Engineer: The target is bacterial L-threonylcarbamoyladenylate synthase, an enzyme needed for tRNA modification. The site is a mostly helical surface with adjoining loops.

The target sequence: MVNVQLFQRLDDPNIAHLLKNGAIAVLPTDTVYGLVCAASDSAAVQRLFKLKEREAKPGTVLAASVQQLIDLGIRARYLQTAAYYWPNPISVIMPCDDRLAYLHQGKQSLAVRIPDDPLLRGLLKISGPLMTTSANLPGEPVCQTAAEAKTRFGTAVDLYVDAGSLGSRLPSTIIRVHDDGVEVVRRGAVKLDETGKILHE

The starting design, a 73-residue minibinder: MDAREWIFKAMINGHPALRAELRSIKDEEELRRAVRKNLYKILKILDVEYSEEEISETVEELMEEVLRRKREE

The predicted pose of the binder on its target:
Amino acid sequence: MVNVQLFQRLDDPNIAHLLKNGAIAVLPTDTVYGLVCAASDSAAVQRLFKLKEREAKPGTVLAASVQQLIDLGIRARYLQTAAYYWPNPISVIMPCDDRLAYLHQGKQSLAVRIPDDPLLRGLLKISGPLMTTSANLPGEPVCQTAAEAKTRFGTAVDLYVDAGSLGSRLPSTIIRVHDDGVEVVRRGAVKLDETGKILHE
Amino acid sequence: MDAREWIFKAMINGHPALRAELRSIKDEEELRRAVRKNLYKILKILDVEYSEEEISETVEELMEEVLRRKREE
């Protein structure tokens, strides 16, 4: 009998414990509700991709710190340039090798970010880095509440964290950094100019 | 990793937009505030705690290098 657990706050210590033990969760991120699991757990990652009925969209890795990304296998030199963008809802695509193939699914690169949200960062410090995708089935809108997600995923997800509606939030901006500029792969929460400078309103 | 070395690489030899921002600031006190602001961001993503004294010392070391490079350009 599968026992789905419900939480009201990201700072419940049982959330990190469950994630460390291979749980799949729906929880609020710094952008939209995410479907997440421990990024270092290849079996959990495979379960998460199966839920998405995936078509080749590697998720994004959320980390509390540069060190977590280094420990996962991202080379430190790529992170020094990316530091300009973080903490923010900006995901930066990083080269990575076949040790992380279970995450990048053959693309030899991963989108990664360090969020600013203190509750999410607190979770990540305990759980380690999390692989996240939007909380939706393919072709459907991202769930705006934990209740919508529970209707869609049911017992296939081990826990749900309810932080209310995340309504009109945009997903992260996704970029690649080049020597002479920035390639915007997905427009999202943060606006950039053509030189890759963060635009504030 | 060595946090101080990482901080200097990210601030001084980091992203072109950051380098351009620091280069564009003429007023030394405005520049110091920008350096301090970016140092706090870098410390957060390194998940490293510096005392106020360590922050002030690091800001002045970074300022010395930034000003040196501006004079040489």
């Amino acid at each position: 009998m599968v026992n789905v657990q419900l939480f009201q706050r990201l700072d419940d210590p049982n959330i990190a414990h469950l994630l460390k033990n291979g749980a799949i969760a729906v929880l609020p991120t710094d952008t939209v509700y995410g479907l997440v699991c421990a990024a270092s757990d290849s079996a959990a990652v495979q379960r998460l991709f199966k839920l998405k009925e995936r078509e080749a969209k590697p998720g994004t890795v959320l980390a509390a710190s540069v060190q977590q990304l280094i420990d996962l296998g991202i080379r430190a030199r790529y992170l020094q340039t990316a530091a300009y963008y973080w903490p923010n809802p900006i995901s930066v695509i990083m080269p990575c090798d076949d040790r992380l193939a279970y995450l990048h699914q053959g693309k030899q690169s991963l989108a990664v970010r360090i969020p600013d949200d203190p509750l999410l960062r607190g979770l990540l410090k305990i759980s380690g880095p999390l692989m996240t995708t939007s909380a939706n089935l393919p072709g459907e809108p991202v769930c705006q509440t934990a209740a919508e997600a529970k209707t869609r995923f049911g017992t296939a997800v081990d826990l749900y964290v309810d932080a209310g509606s995340l309504g009109s939030r945009l997903p992260s901006t996704i970029i690649r950094v080049h020597d002479d500029g920035v390639e915007v792969v997905r427009r999202g929460a943060v606006k950039l100019d053509e030189t890759g400078k963060i635009l504030h309103e | 990793m060595d946090a101080r070395e990482w901080i200097f690489k990210a601030m001084i030899n980091g992203h072109p937009a950051l380098r351009a921002e620091l280069r564009s600031i003429k007023d030394e006190e405005e520049l110091r505030r920008a350096v301090r602001k970016n140092l706090y961001k870098i410390l957060k993503i390194l998940d490293v705690e510096y005392s106020e004294e360590e922050i002030s010392e690091t800001v002045e070391e970074l300022m010395e290098e930034v000003l040196r490079r501006k004079r040489e350009e």

Analyst: All structures and binding outcomes here are computed predictions, with nothing measured in an assay. Each step changes the binder, starting from the best design so far.

Engineer: His15, in a binder loop, touches target Thr81, Tyr84 and Tyr85, hydrogen-bonding to the last. Is H15W favourable or unfavourable?

Analyst: Favourable, in the prediction, so it carries forward. Trp15 has no steady contact, but binder Ala10 and Asn13 now engage target Gln80, and binder Ala17 trades target Lys197 for Tyr85. The benefit may be indirect.

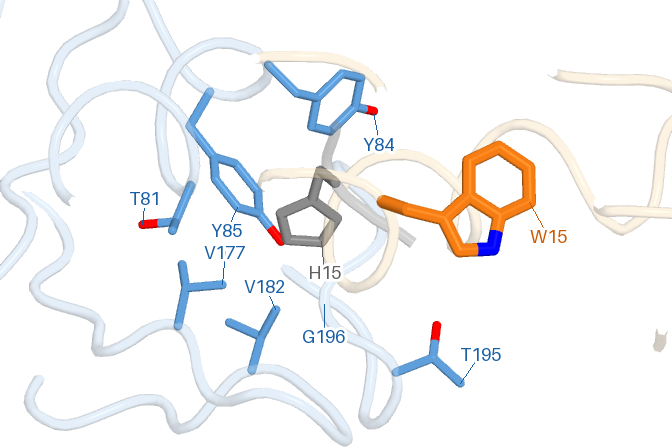
H15W near target Thr81, Tyr84 and Tyr85, with the old side chain gray, the new orange and target residues blue. In every panel, a dashed line is a polar contact in that particular model; the text goes by what most predictions agree on, which may be fewer bonds.

Engineer: Does A17L, at that helix 2 contact with target Tyr85, strengthen binding?

Analyst: No, predicted binding weakens. Leu17 meets target Tyr84 and Gly196, and the binder shifts, losing those new Gln80 contacts. Leucine may be too bulky for the previous fit.

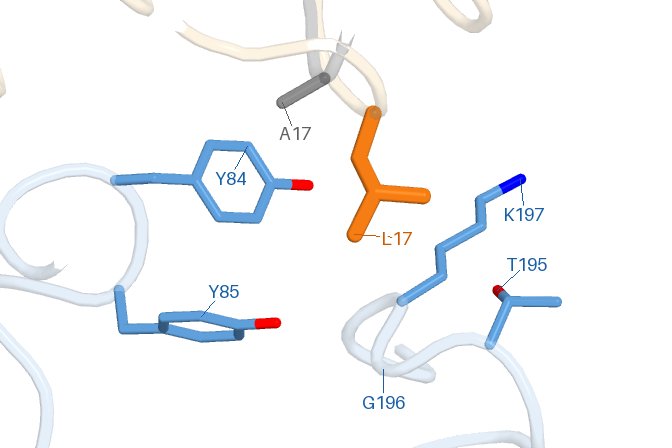
A17L near target Tyr84, Tyr85 and Gly196, with the old binder laid onto the new pose.

Engineer: Binder Lys9 grazes target Gln80, and Glu21 hydrogen-bonds to target Tyr84. Ile45, in helix 3, nestles among target Val66, Ala83, Trp86, Pro87 and Ile114. What happens with K9H/E21I/I45T?

Analyst: Predicted binding drops sharply. His9 gains a hydrogen bond to target Gln80, while Ile21 loses the one to Tyr84. Thr45 hydrogen-bonds to target backbone but packs only against Trp86 and Ile114. Underfilling that hydrophobic pocket is a plausible cause, though it isn't isolated.

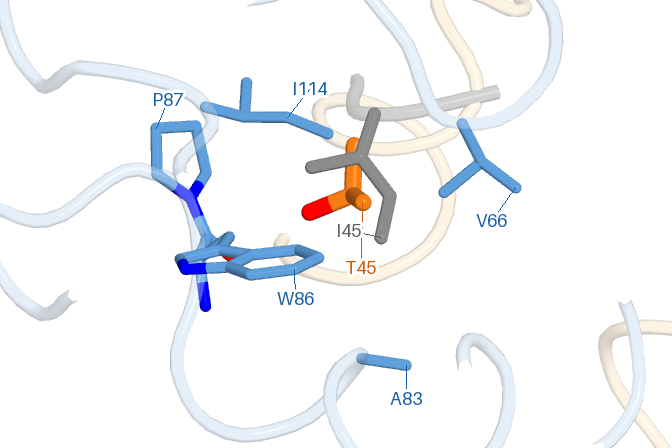
I45T among target Val66, Ala83, Trp86, Pro87 and Ile114.

Engineer: Beside binder Ile45, Leu46 touches target Val66 and Asp47 forms a salt bridge with target Lys125. Is I45E/L46A/D47A deleterious?

Analyst: Yes, severely, as predicted, and the binder can't be placed reliably. Charge in a hydrophobic pocket, reduced packing and a missing salt bridge could all contribute.

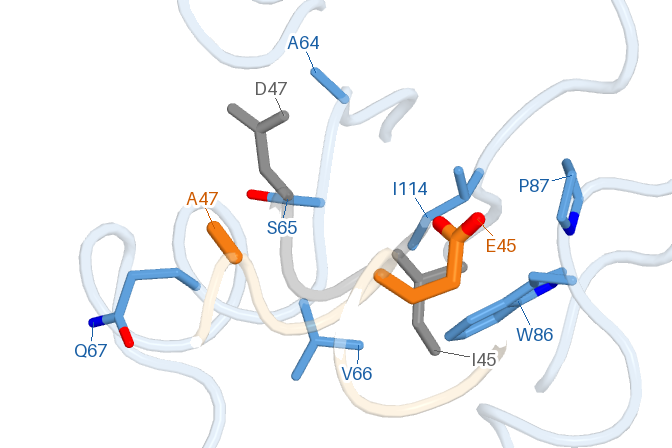
I45E and D47A with target Val66, Trp86, Pro87 and Ile114.

Engineer: Binder Ala10 rests against target Gln80, Arg19 has no steady contact, and Glu21 bonds to target Tyr84. Is A10L/R19E/E21I favourable or unfavourable?

Analyst: Strongly unfavourable in the prediction, with no dependable bound arrangement. Crowding at position 10 or losing Glu21's hydrogen bond might be responsible.

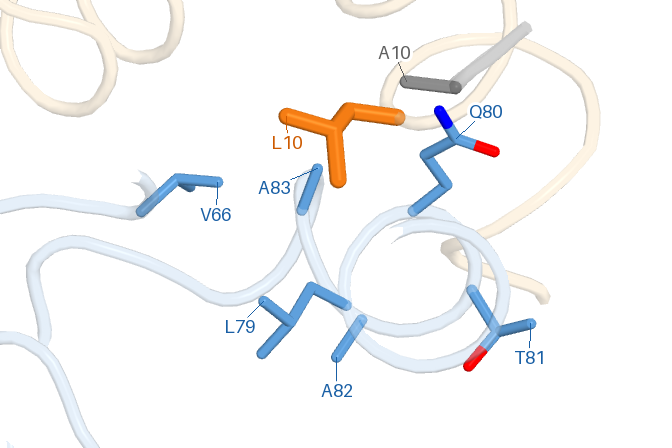
A10L near target Leu79, Gln80 and Ala83, with the variant laid onto the earlier pose.

Engineer: Binder Lys9, in helix 1, only brushes target Gln80. Does K9G strengthen binding?

Analyst: No, modelled binding gets much weaker. Gly9 still brushes that residue, but binder Ala10 and Asn13 let go of it. Glycine's flexibility may destabilise the helix.

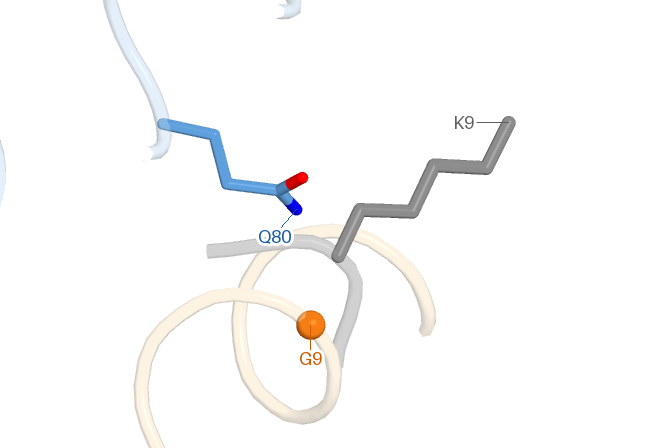
K9G beside target Gln80.

Engineer: Binder Thr58, in helix 4, has no steady target contact. What happens with T58V?

Analyst: Predicted binding falls steeply. Val58 makes no steady contact either, yet binder Ala10, Asn13 and Ala17 lose contacts with target Gln80 and Tyr85. The contacts don't explain this distant effect.

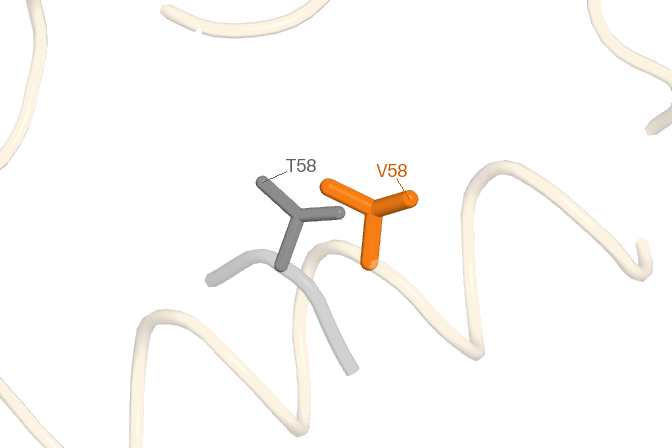
T58V, with no target residue close enough to draw.

Engineer: Is A10F/I45K/D47G deleterious? It replaces the binder's alanine against target Gln80, its pocket isoleucine and its partner for target Lys125.

Analyst: Yes, the predicted loss is large, and no trustworthy placement emerges. Burying lysine is probably costly, as with glutamate, although both come with other changes.

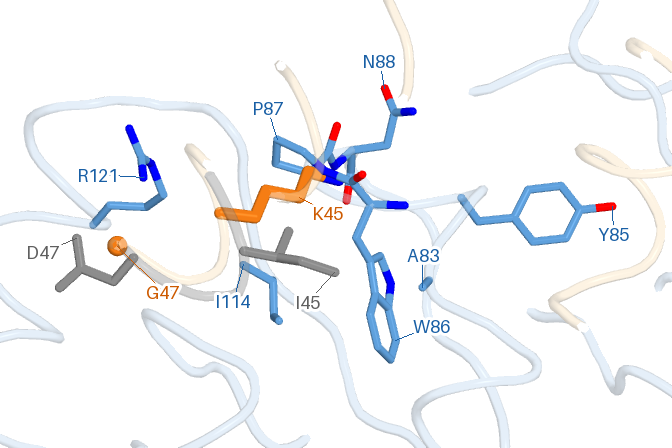
I45K and D47G near target Trp86, Pro87 and Ile114, with the variant laid onto the earlier pose.

Engineer: Asn13, in binder helix 1, hydrogen-bonds to target Gln80. Is N13L favourable or unfavourable?

Analyst: Very unfavourable for predicted binding. Leu13 has no steady contact and other contacts hold, suggesting that the hydrogen bond matters in this design.

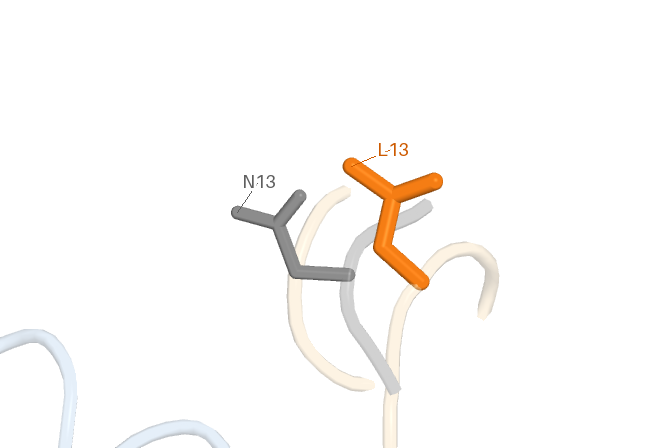
N13L, with the old binder laid onto the new pose and no target residue close enough to draw.

Engineer: Binder Met1 touches target Ile70, and Ala17 touches target Tyr85. Lys44, in helix 3, lies against target Pro87 and pairs with Asp116. Does M1Q/A17G/K44I strengthen binding?

Analyst: No, computed binding weakens. Gln1 has no steady contact and Gly17 only skims the surface. Ile44 touches target Pro87 and Arg121 but cannot form the salt bridge. Any of these losses could matter.

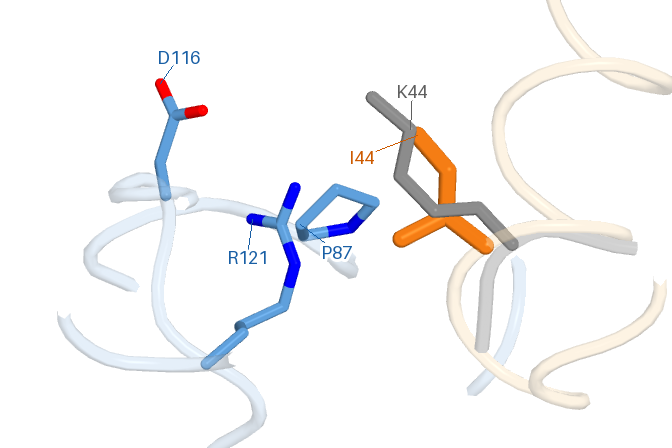
K44I with target Pro87, Asp116 and Arg121.

Engineer: What happens with M1L alone, where the binder's N-terminus meets target Ile70?

Analyst: Binding is predicted to decrease. Leu1 touches target Gln67 instead. Binder Trp15 gains contacts, while Ala10, Asn13 and Ala17 lose some. Flexible methionine may fit better than branched leucine.

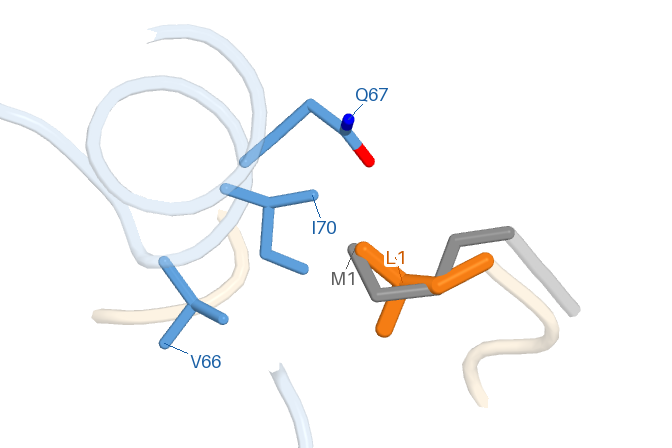
M1L beside target Val66, Gln67 and Ile70.

Engineer: Is K44R deleterious, given that lysine's contacts with target Pro87 and Asp116?

Analyst: No, it looks neutral in the prediction, so the best design so far still carries only H15W. Arg44 keeps the salt bridge and gains a backbone hydrogen bond to target Arg121, whose nearby positive charge may cancel the gain.

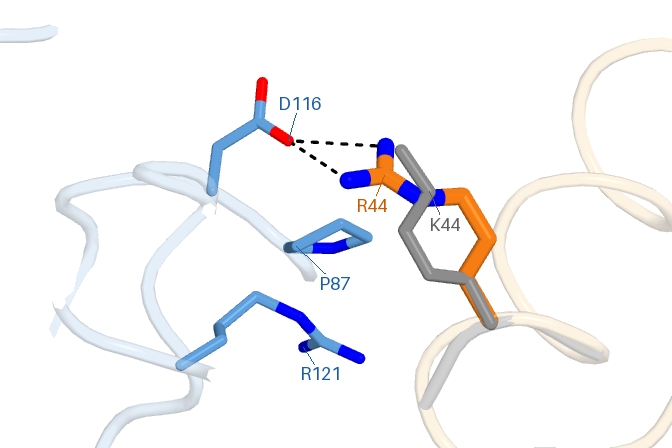
K44R with target Pro87, Asp116 and Arg121.

Engineer: Trp6, in binder helix 1, sits against target Val66, Leu79, Gln80 and Ala83. Binder Trp15 and Val35 lack steady contacts. Is W6F/W15H/V35I favourable or unfavourable?

Analyst: Favourable, as modelled, making this the best design so far. Phe6 keeps the same partners, while Ile35, in helix 3, has none. Restored His15 touches target Thr81, Tyr84, Tyr85 and Val182, hydrogen-bonding to Tyr85. The binder shifts: Met1 gains a backbone hydrogen bond to target Gln67, and Asn13 loses its bond to target Gln80. The smaller ring at 6 may allow a fit that suits histidine, but no single change can take the credit.

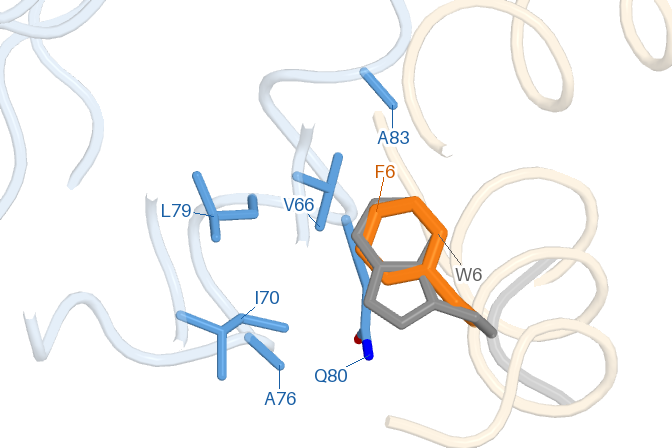
W6F against target Val66, Leu79, Gln80 and Ala83.

Engineer: Does H15K/L18Q/K41R strengthen binding? Besides that histidine, it replaces binder Leu18, which touches target Tyr84, and binder Lys41, which bonds to that tyrosine's backbone.

Analyst: No, predicted binding is weaker. Gln18 keeps its contact and Arg41 adds hydrogen bonds to target backbone, but Lys15 only grazes the surface. Losing histidine's packing and hydrogen bond may outweigh the additions.

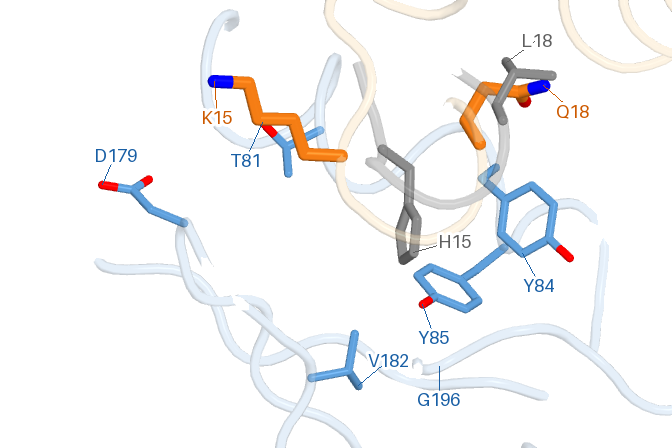
H15K and L18Q near target Thr81, Tyr84, Tyr85 and Val182.

Engineer: Binder Phe6 covers the patch around target Leu79, Lys9 touches target Gln80, and His15 bonds to target Tyr85. What happens with F6I/K9S/H15Y?

Analyst: Expected binding decreases greatly, leaving no reliable arrangement to inspect. Isoleucine may cover the patch poorly, serine may weaken the helix, or tyrosine may not fit.

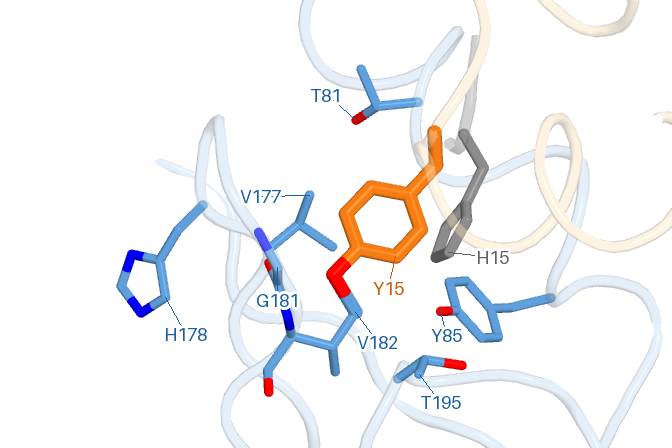
H15Y near target Thr81, Tyr85 and Val182.

Engineer: Which design is best overall?

Analyst: The one carrying W6F/V35I, with position 15 back to histidine. Its interface is confidently modelled, and its predicted binding is far better than the starting design's.

Its sequence: MDAREFIFKAMINGHPALRAELRSIKDEEELRRAIRKNLYKILKILDVEYSEEEISETVEELMEEVLRRKREE

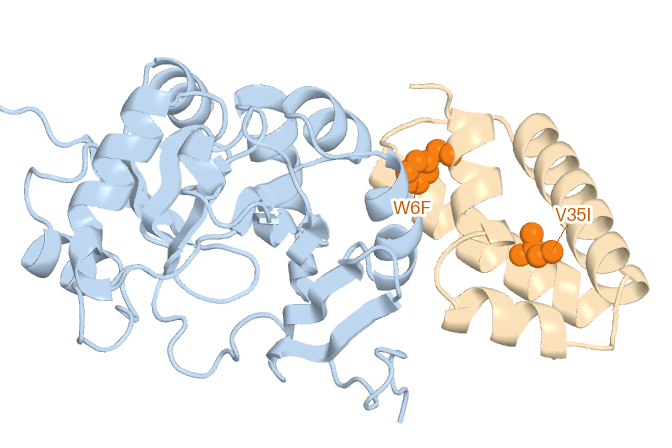
The final complex, with the target pale blue, the binder pale orange and side chains that differ from the start as orange spheres.

Engineer: What does this target want from a binder?

Analyst: The predictions favour hydrophobic Ile45 in the pocket by target Trp86, and an aromatic ring at binder position 6 against target Val66, Leu79 and Ala83. Around target Tyr84 and Tyr85, they favour small Ala17 with Leu18, Lys41 and His15, although tryptophan does better at 15 in the starting design. Binder Met1 covers target Ile70, lysine or arginine at 44 pairs with target Asp116, and binder Asp47 pairs with target Lys125.

They disfavour glycine at 9, leucine at 1, 13 or 17, and valine at 58, despite its distance from the target. Polar or charged residues at 45 also look best avoided, though that evidence comes only from combined changes.